User: The target is a peptidase inhibitor family I36 protein from Amycolatopsis.

Target sequence: MRRIINACAALGLLTLAAATPAAANSVATQTPHAAPSATLECPPGWFCAWAQDSGRRLATQVSIPDLRVHDMDNQVDYLWNRTSVTWCAHQGISYTGPVMRVSPGWKGGVLPQEGISSLMRAC

Starting minibinder: MKKEIKAYFKPLDENTITLSIKIGDDIILLPFEKEDYDEIIEYLKSQGAKKIYFNDGKEEKNL

This is the structural model for those sequences.
Amino acid sequence: MRRIINACAALGLLTLAAATPAAANSVATQTPHAAPSATLECPPGWFCAWAQDSGRRLATQVSIPDLRVHDMDNQVDYLWNRTSVTWCAHQGISYTGPVMRVSPGWKGGVLPQEGISSLMRAC
Amino acid sequence: MKKEIKAYFKPLDENTITLSIKIGDDIILLPFEKEDYDEIIEYLKSQGAKKIYFNDGKEEKNL
Repeated sequence: MRRIINACAALGLLTLAAATPAAANSVATQTPHAAPSATLECPPGWFCAWAQDSGRRLATQVSIPDLRVHDMDNQVDYLWNRTSVTWCAHQGISYTGPVMRVSPGWKGGVLPQEGISSLMRAC
Repeated sequence: MKKEIKAYFKPLDENTITLSIKIGDDIILLPFEKEDYDEIIEYLKSQGAKKIYFNDGKEEKNL
């Protein structure tokens, strides 16, 4: 049961195209890198990254040593850590180079010069 | 038009496999234990996946 729930969450993440019309938050999309809100929320328990210029989004529960594999190297511009552990976003592949620690619950834009190339879970 | 689901399996450690799912511009990565392989395969079939890929995409299996 638990294993099927994980797979369901993964595919549910991909197939959730329904915009929640809910809150009339019509007021404020004032940030250039506001979270991509309409088609995908980051589900609890996942680390999510977006490359909004190319329209890509990534949700993961495992470390990613090389974002080039997913065509997202140096393209990530928004993050949301909905896991209970700290992740480290590294500027080099294989968890090398300068690092940004992303605390549980943190979400926000990433500066263009950060050039994220790898993501380490539980650092 | 229905987007194609591509599923990739890559060993993570002795007992776990990373499942990477690509559907359109969305990418999802999660671990699963090797003992759950058949359950994962049946789930992917139920969601419309037609192939799975191994060995960095060098091998494939029709579902």

Model: All structures and binding outcomes here are computed predictions, not measurements.

User: The first trial changes the binder's leucine 30 to alanine and aspartate 36 to asparagine. Leu30 rests against target Asn6, Ala7 and Trp46; Asp36 pairs with Arg3. How does this compare with the parent?

Model: Predicted affinity falls far short, and no reliable pose emerges. Losing hydrophobic bulk, charge or both may be responsible.

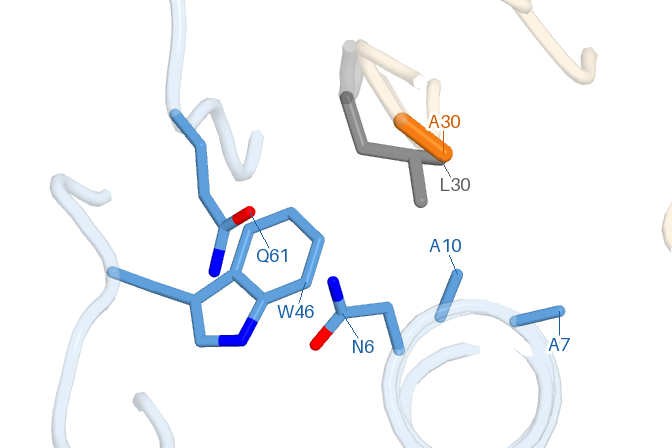
Leucine 30 to alanine, overlaid on the parent's pose near Asn6, Ala7 and Trp46, with the old side chain gray, the new orange and target residues blue. Dashes in these pictures mark polar contacts in a single prediction; some don't hold up in repeat predictions, and the text doesn't count them.

User: How do lysine 22 to arginine and leucine 30 to phenylalanine look? Lys22 has no lasting contact; Leu30 lies against target Trp46.

Model: Promising: predicted binding improves, and this becomes the parent. Arg22 forms a salt bridge with target Asp71, despite nearby Arg56, which now pairs with binder Asp25. Phe30 meets target Ala7, Trp46 and Gln61. Both charge pairing and aromatic packing could contribute.

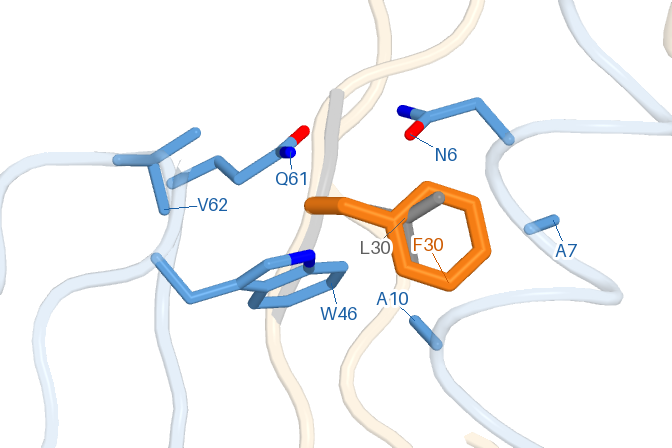
Leucine 30 to phenylalanine near target Ala7, Trp46 and Gln61.

User: Would aspartate 26 to glutamate, isoleucine 28 to lysine and tyrosine 43 to phenylalanine hold more firmly? Asp26 pairs with target Arg57, Ile28 contacts Ala10, Leu14 and Trp46, and Tyr43 contacts Cys8 and Leu11.

Model: No, about as firmly in the prediction, so the parent stays. Glu26 keeps the salt bridge, Lys28 hydrogen-bonds to the backbone of target Ala9 and Ala10, and Phe43 adds Ala7. The main contacts survive, perhaps explaining the tie.

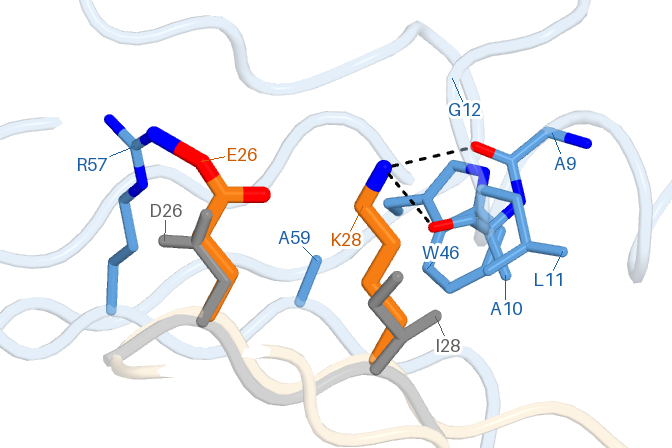
Isoleucine 28 to lysine and aspartate 26 to glutamate near target Ala10, Trp46 and Arg57.

User: What would proline 31 to arginine, glutamate 39 to aspartate and tyrosine 43 to arginine do? They contact target Val62, Ile4, and Cys8 plus Leu11, respectively.

Model: Probably weaken binding. Arg31 keeps Val62, Asp39 only grazes Ala7, and Arg43 keeps just Leu11. Charged arginines may suit these nonpolar partners poorly.

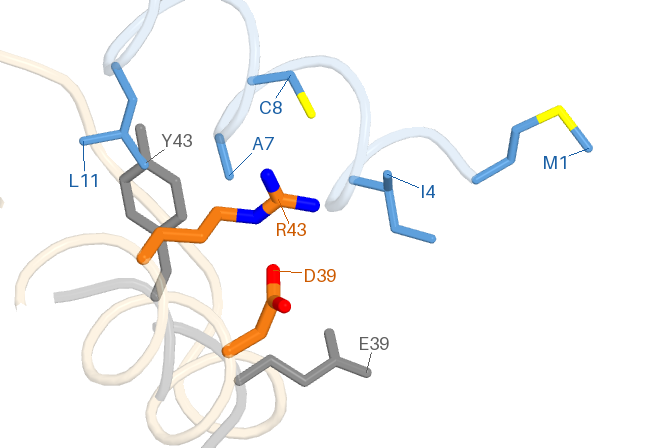
Tyrosine 43 to arginine and glutamate 39 to aspartate near target Ile4, Ala7 and Leu11.

User: Could arginine 22 to alanine and isoleucine 27 to leucine cost some grip? Arg22 pairs with target Asp71. Ile27 contacts Arg56, Leu58, His70 and Met72, and bonds to the backbone of Arg57 and Ala59.

Model: Yes, the modelled grip loosens. The pose shifts, the salt bridges to target Asp71 and Arg56 vanish, and Leu27 loses Arg56 and Met72. Either mutation could be responsible.

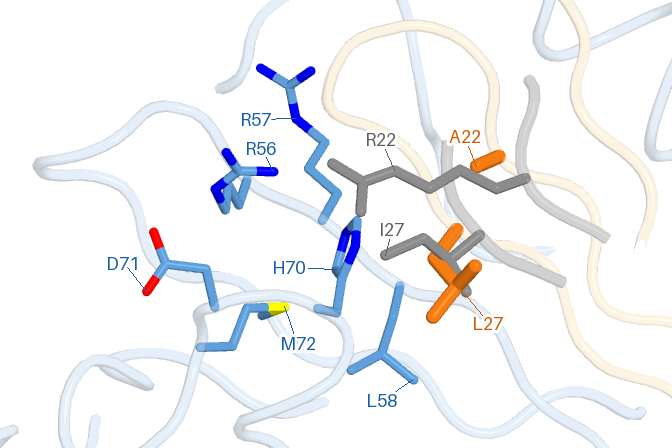
Isoleucine 27 to leucine and arginine 22 to alanine near target Arg56, His70 and Asp71.

User: Would isoleucine 27 to phenylalanine and isoleucine 28 to glutamine mature affinity? These strand neighbours cover target Leu58 and Trp46, respectively.

Model: No, predicted affinity erodes sharply, leaving no dependable pose. A ring at 27 may crowd the paired strands, though glutamine's part cannot be separated.

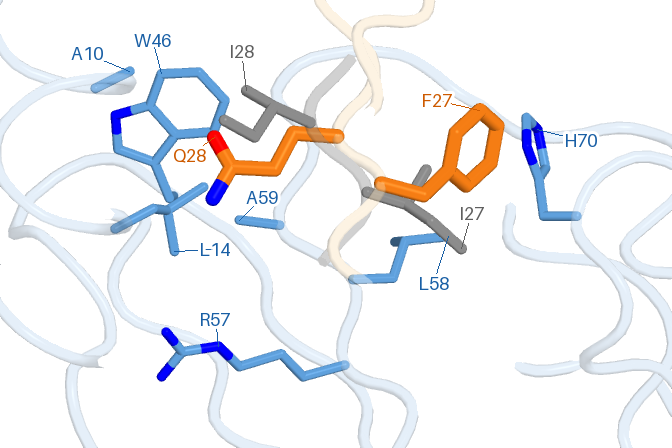
Isoleucine 27 to phenylalanine and isoleucine 28 to glutamine, overlaid on the parent's pose near target Trp46 and Leu58.

User: How do leucine 29 to asparagine and isoleucine 40 to leucine compare with the parent? Leu29 nestles among target Leu58, Thr60, Val62, Ile64 and His70; Ile40 brushes Ile4.

Model: They fall far short in predicted affinity. Leu40 remains peripheral. Asn29 keeps the backbone bonds to target Ala59 and Gln61 but packs only against Thr60, suggesting this hydrophobic patch needs filling.

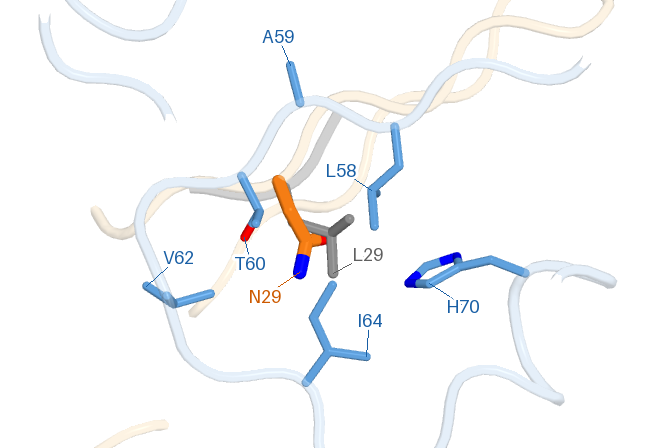
Leucine 29 to asparagine near target Leu58, Thr60, Val62 and Ile64.

User: How about aspartate 26 to glutamate with glutamine 47 to isoleucine? Asp26 pairs with target Arg57; Gln47 has no stable partner.

Model: Predicted binding improves, making this the parent. Glu26 keeps the salt bridge and also lies along Arg57. Ile47 makes no lasting contact, and binder Asp36 loses target Arg3, so the contacts do not fully explain the gain.

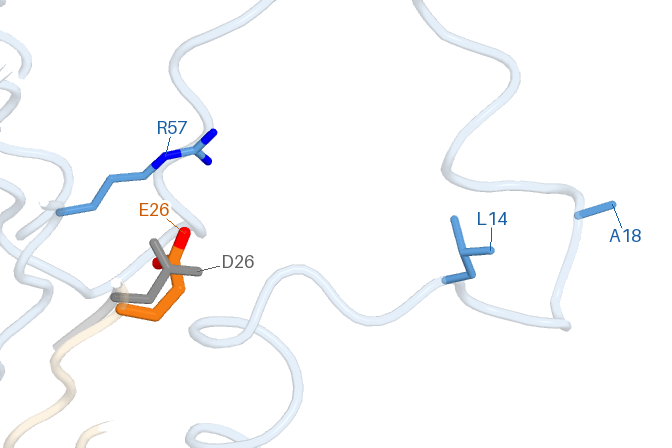
Aspartate 26 to glutamate near target Leu14 and Arg57.

User: Would leucine 12 to tyrosine and aspartate 36 to serine bind more firmly? They only skim target Val62 and Arg2, respectively.

Model: No, far less firmly in the prediction, with no trustworthy pose. Such light contacts do not explain it.

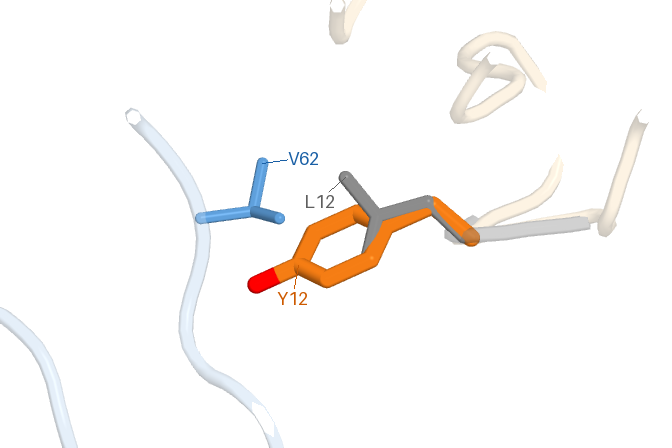
Leucine 12 to tyrosine, overlaid on the parent's pose near target Val62.

User: What would glutamate 26 to tyrosine, glutamate 35 to valine and aspartate 36 to glutamate do? Glu26 pairs with target Arg57, Glu35 pairs with Arg2, and Asp36 grazes Arg2.

Model: Probably nothing, so the parent stays. In a shifted pose, Tyr26 rests on target Leu13 and Arg57, Val35 loses contact, and Glu36 pairs with Arg3. Gains may offset losses.

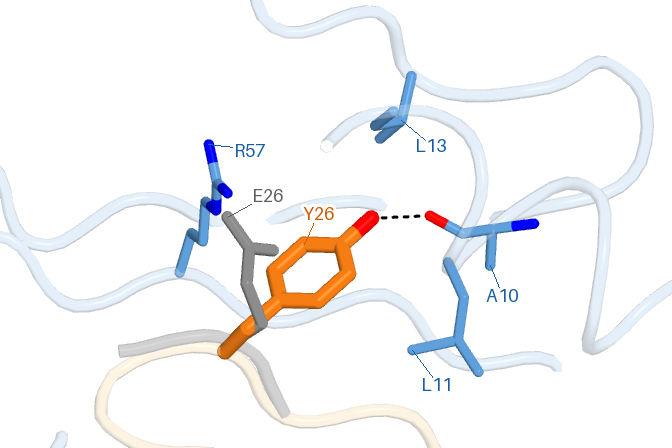
Glutamate 26 to tyrosine near target Leu13 and Arg57.

User: Could aspartate 25 to glycine and glutamate 35 to glycine cost grip? Asp25 contacts target Gly55 and Arg56 and bonds to Arg57's backbone; Glu35 pairs with Arg2.

Model: Yes, the modelled grip loosens greatly. The pose moves, Gly25 merely brushes target Gly55, and Gly35 loses contact. Two glycines may also make these loops too flexible.

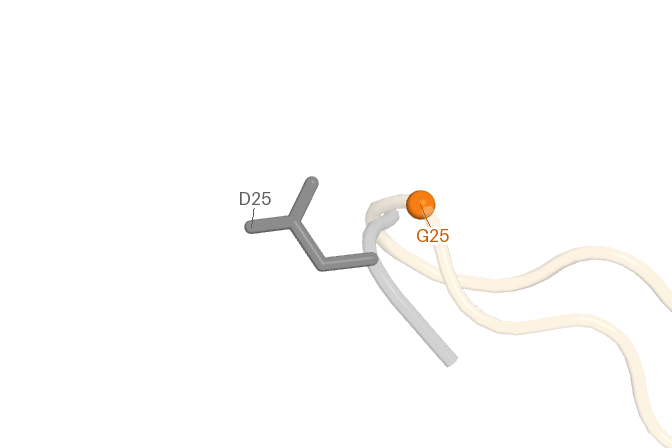
Aspartate 25 to glycine, with the parent overlaid on the new pose and no target residue close enough to draw.

User: Would isoleucine 23 to valine and aspartate 36 to asparagine mature affinity? Ile23 has no regular contact; Asp36 skims target Arg2.

Model: No, predicted affinity drops steeply and the pose is unresolved. The contacts offer little explanation, though each variant so far lacking an acid at 36 fares badly.

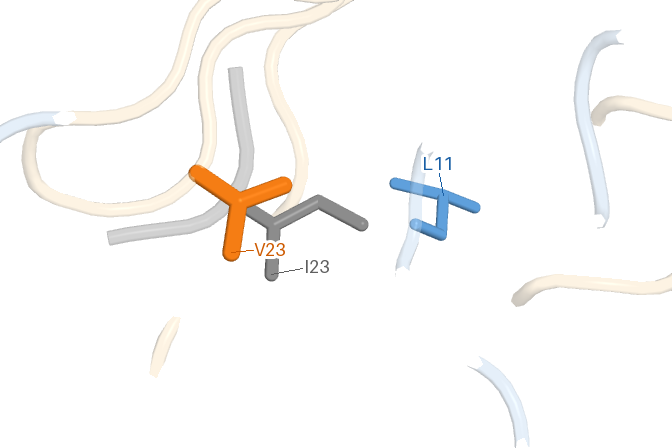
Isoleucine 23 to valine, overlaid on the parent's pose near target Leu11.

User: How do leucine 29 to threonine and phenylalanine 30 to methionine compare? Leu29 fills the patch around target Leu58; Phe30 contacts Trp46 and Gln61.

Model: Predicted binding is far below the parent's. Thr29 loses target Leu58 and His70, while Met30 keeps Trp46 and trades Gln61 for Ala7. Threonine is probably too short, and losing the ring may also matter.

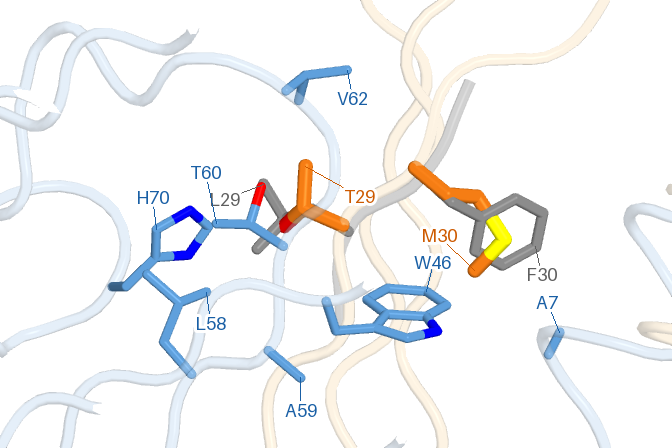
Leucine 29 to threonine and phenylalanine 30 to methionine near target Trp46, Leu58 and His70.

User: How do phenylalanine 30 to histidine and proline 31 to tyrosine look? Phe30 leans on target Trp46, and Pro31 on Val62.

Model: Very poor: predicted binding deteriorates, with no credible pose. Histidine may be too polar, or tyrosine too bulky.

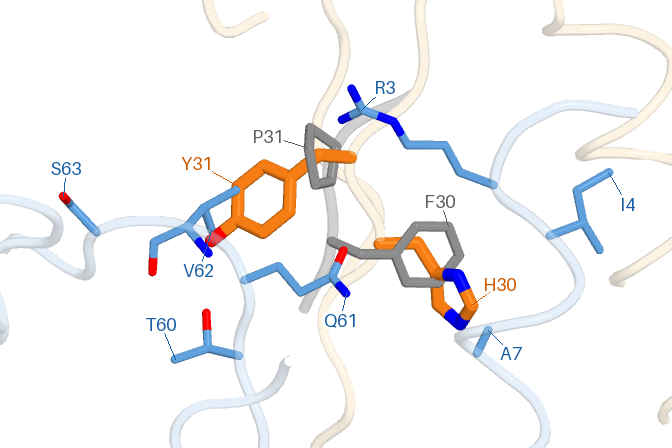
Proline 31 to tyrosine and phenylalanine 30 to histidine, overlaid on the parent's pose near target Gln61 and Val62.

User: Would leucine 12 to phenylalanine, glutamate 33 to proline and isoleucine 40 to threonine hold more firmly? Only Leu12 touches the target, lightly, at Val62.

Model: No, far less firmly in the model, and the placement is uncertain. Proline in a strand or threonine in a helix might disturb the binder's fold.

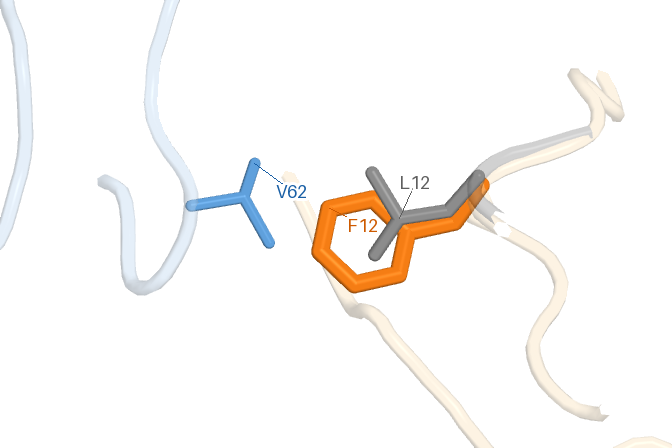
Leucine 12 to phenylalanine, overlaid on the parent's pose near target Val62.

User: What would aspartate 25 to asparagine and leucine 29 to phenylalanine do? Asp25 sits against target Arg56, and Leu29 against Leu58 and its neighbours.

Model: Probably weaken binding severely; no convincing pose appears. Asparagine removes a charge near target arginines, and phenylalanine may overfill the patch.

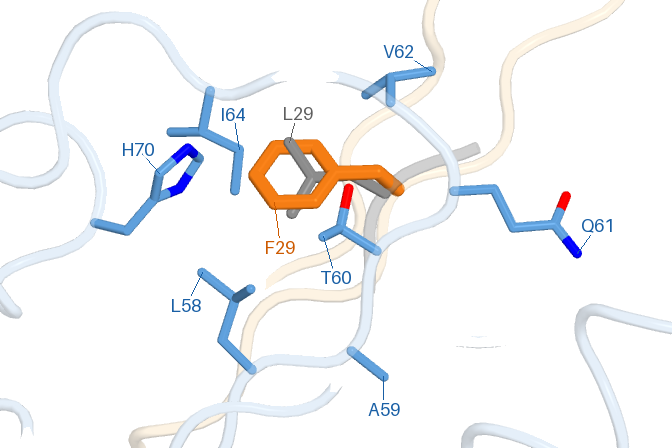
Leucine 29 to phenylalanine, overlaid on the parent's pose near target Leu58, Val62 and Ile64.

User: Could phenylalanine 30 to alanine and proline 31 to isoleucine cost grip? They cover target Trp46 and Val62, respectively.

Model: Yes, the predicted grip loosens drastically, without a settled pose. Alanine likely leaves Trp46 underpacked, although losing proline could contribute.

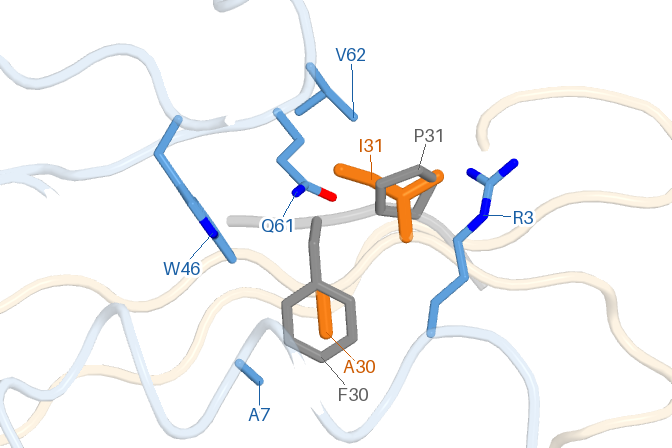
Proline 31 to isoleucine and phenylalanine 30 to alanine, overlaid on the parent's pose near target Trp46 and Val62.

User: Would methionine 1 to glutamine, isoleucine 28 to alanine and tyrosine 43 to leucine mature affinity? Met1 has no stable contact, Ile28 meets target Trp46, and Tyr43 grazes Leu11.

Model: Yes, predicted affinity rises, and this becomes the parent. Gln1 stays clear, Ala28 contacts target Ala10, Leu14 and Trp46, and Leu43 contacts Ala7 and Leu11. Binder Glu26, Glu33 and Ile47 gain Leu14, Arg3 and Leu11, respectively. Smaller side chains may let the target's helix settle closer.

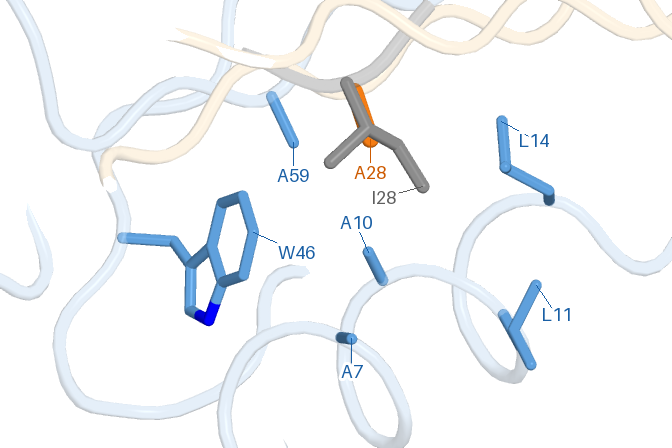
Isoleucine 28 to alanine near target Ala10, Leu14 and Trp46.

User: How do aspartate 25 to serine and isoleucine 40 to serine compare? Asp25 now forms a salt bridge with target Arg56; Ile40 brushes Ile4 and Ala7.

Model: They fall far short in predicted affinity. Ser25 hydrogen-bonds to target Gly55's backbone but loses the salt bridge, and Ser40 loses contact. The missing charge or a less stable binder helix could explain it.

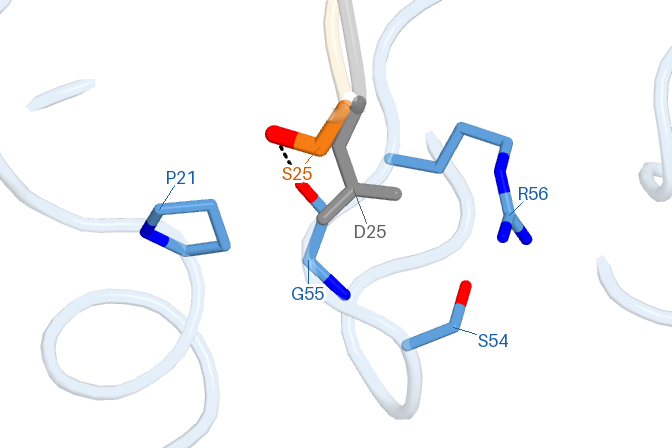
Aspartate 25 to serine near target Gly55 and Arg56.

User: Which design is best overall, and what does this target want?

Model: The last parent, predicted to bind far better than the start: QKKEIKAYFKPLDENTITLSIRIGDEIALFPFEKEDYDEIIELLKSIGAKKIYFNDGKEEKNL

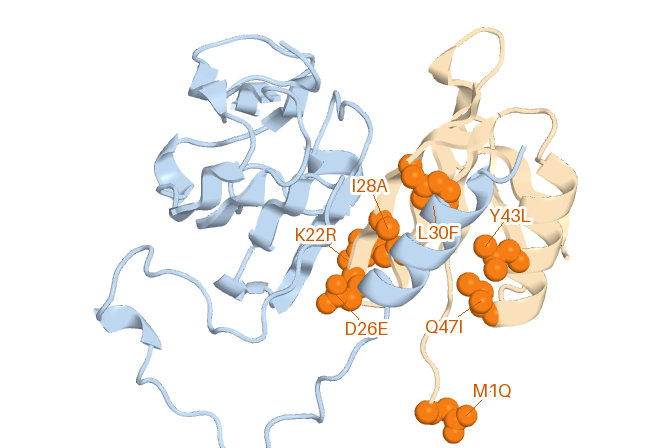
The final complex, target pale blue and binder pale orange, with side chains changed from the start as orange spheres.

The predictions favor a binder whose residues 25, 27 and 29 pair through their backbone with target Arg57, Ala59 and Gln61. Ile27 and Leu29 cover the surface around target Leu58, Phe30 meets Trp46, and Pro31 meets Val62. Ala28, Leu43 and Ile47 offer nonpolar packing against the target helix carrying Ala7, Ala10, Leu11 and Leu14. Complementary charges surround this core: binder Arg22 with target Asp71, Asp25 with Arg56, and Glu26 with Arg57.

The predictions disfavor polar or bulkier residues at 29, small or polar ones at 30, replacing Ile27 or Pro31, and removing the acid at 25 or 36. Every trial combines mutations, so each single-position preference remains an inference.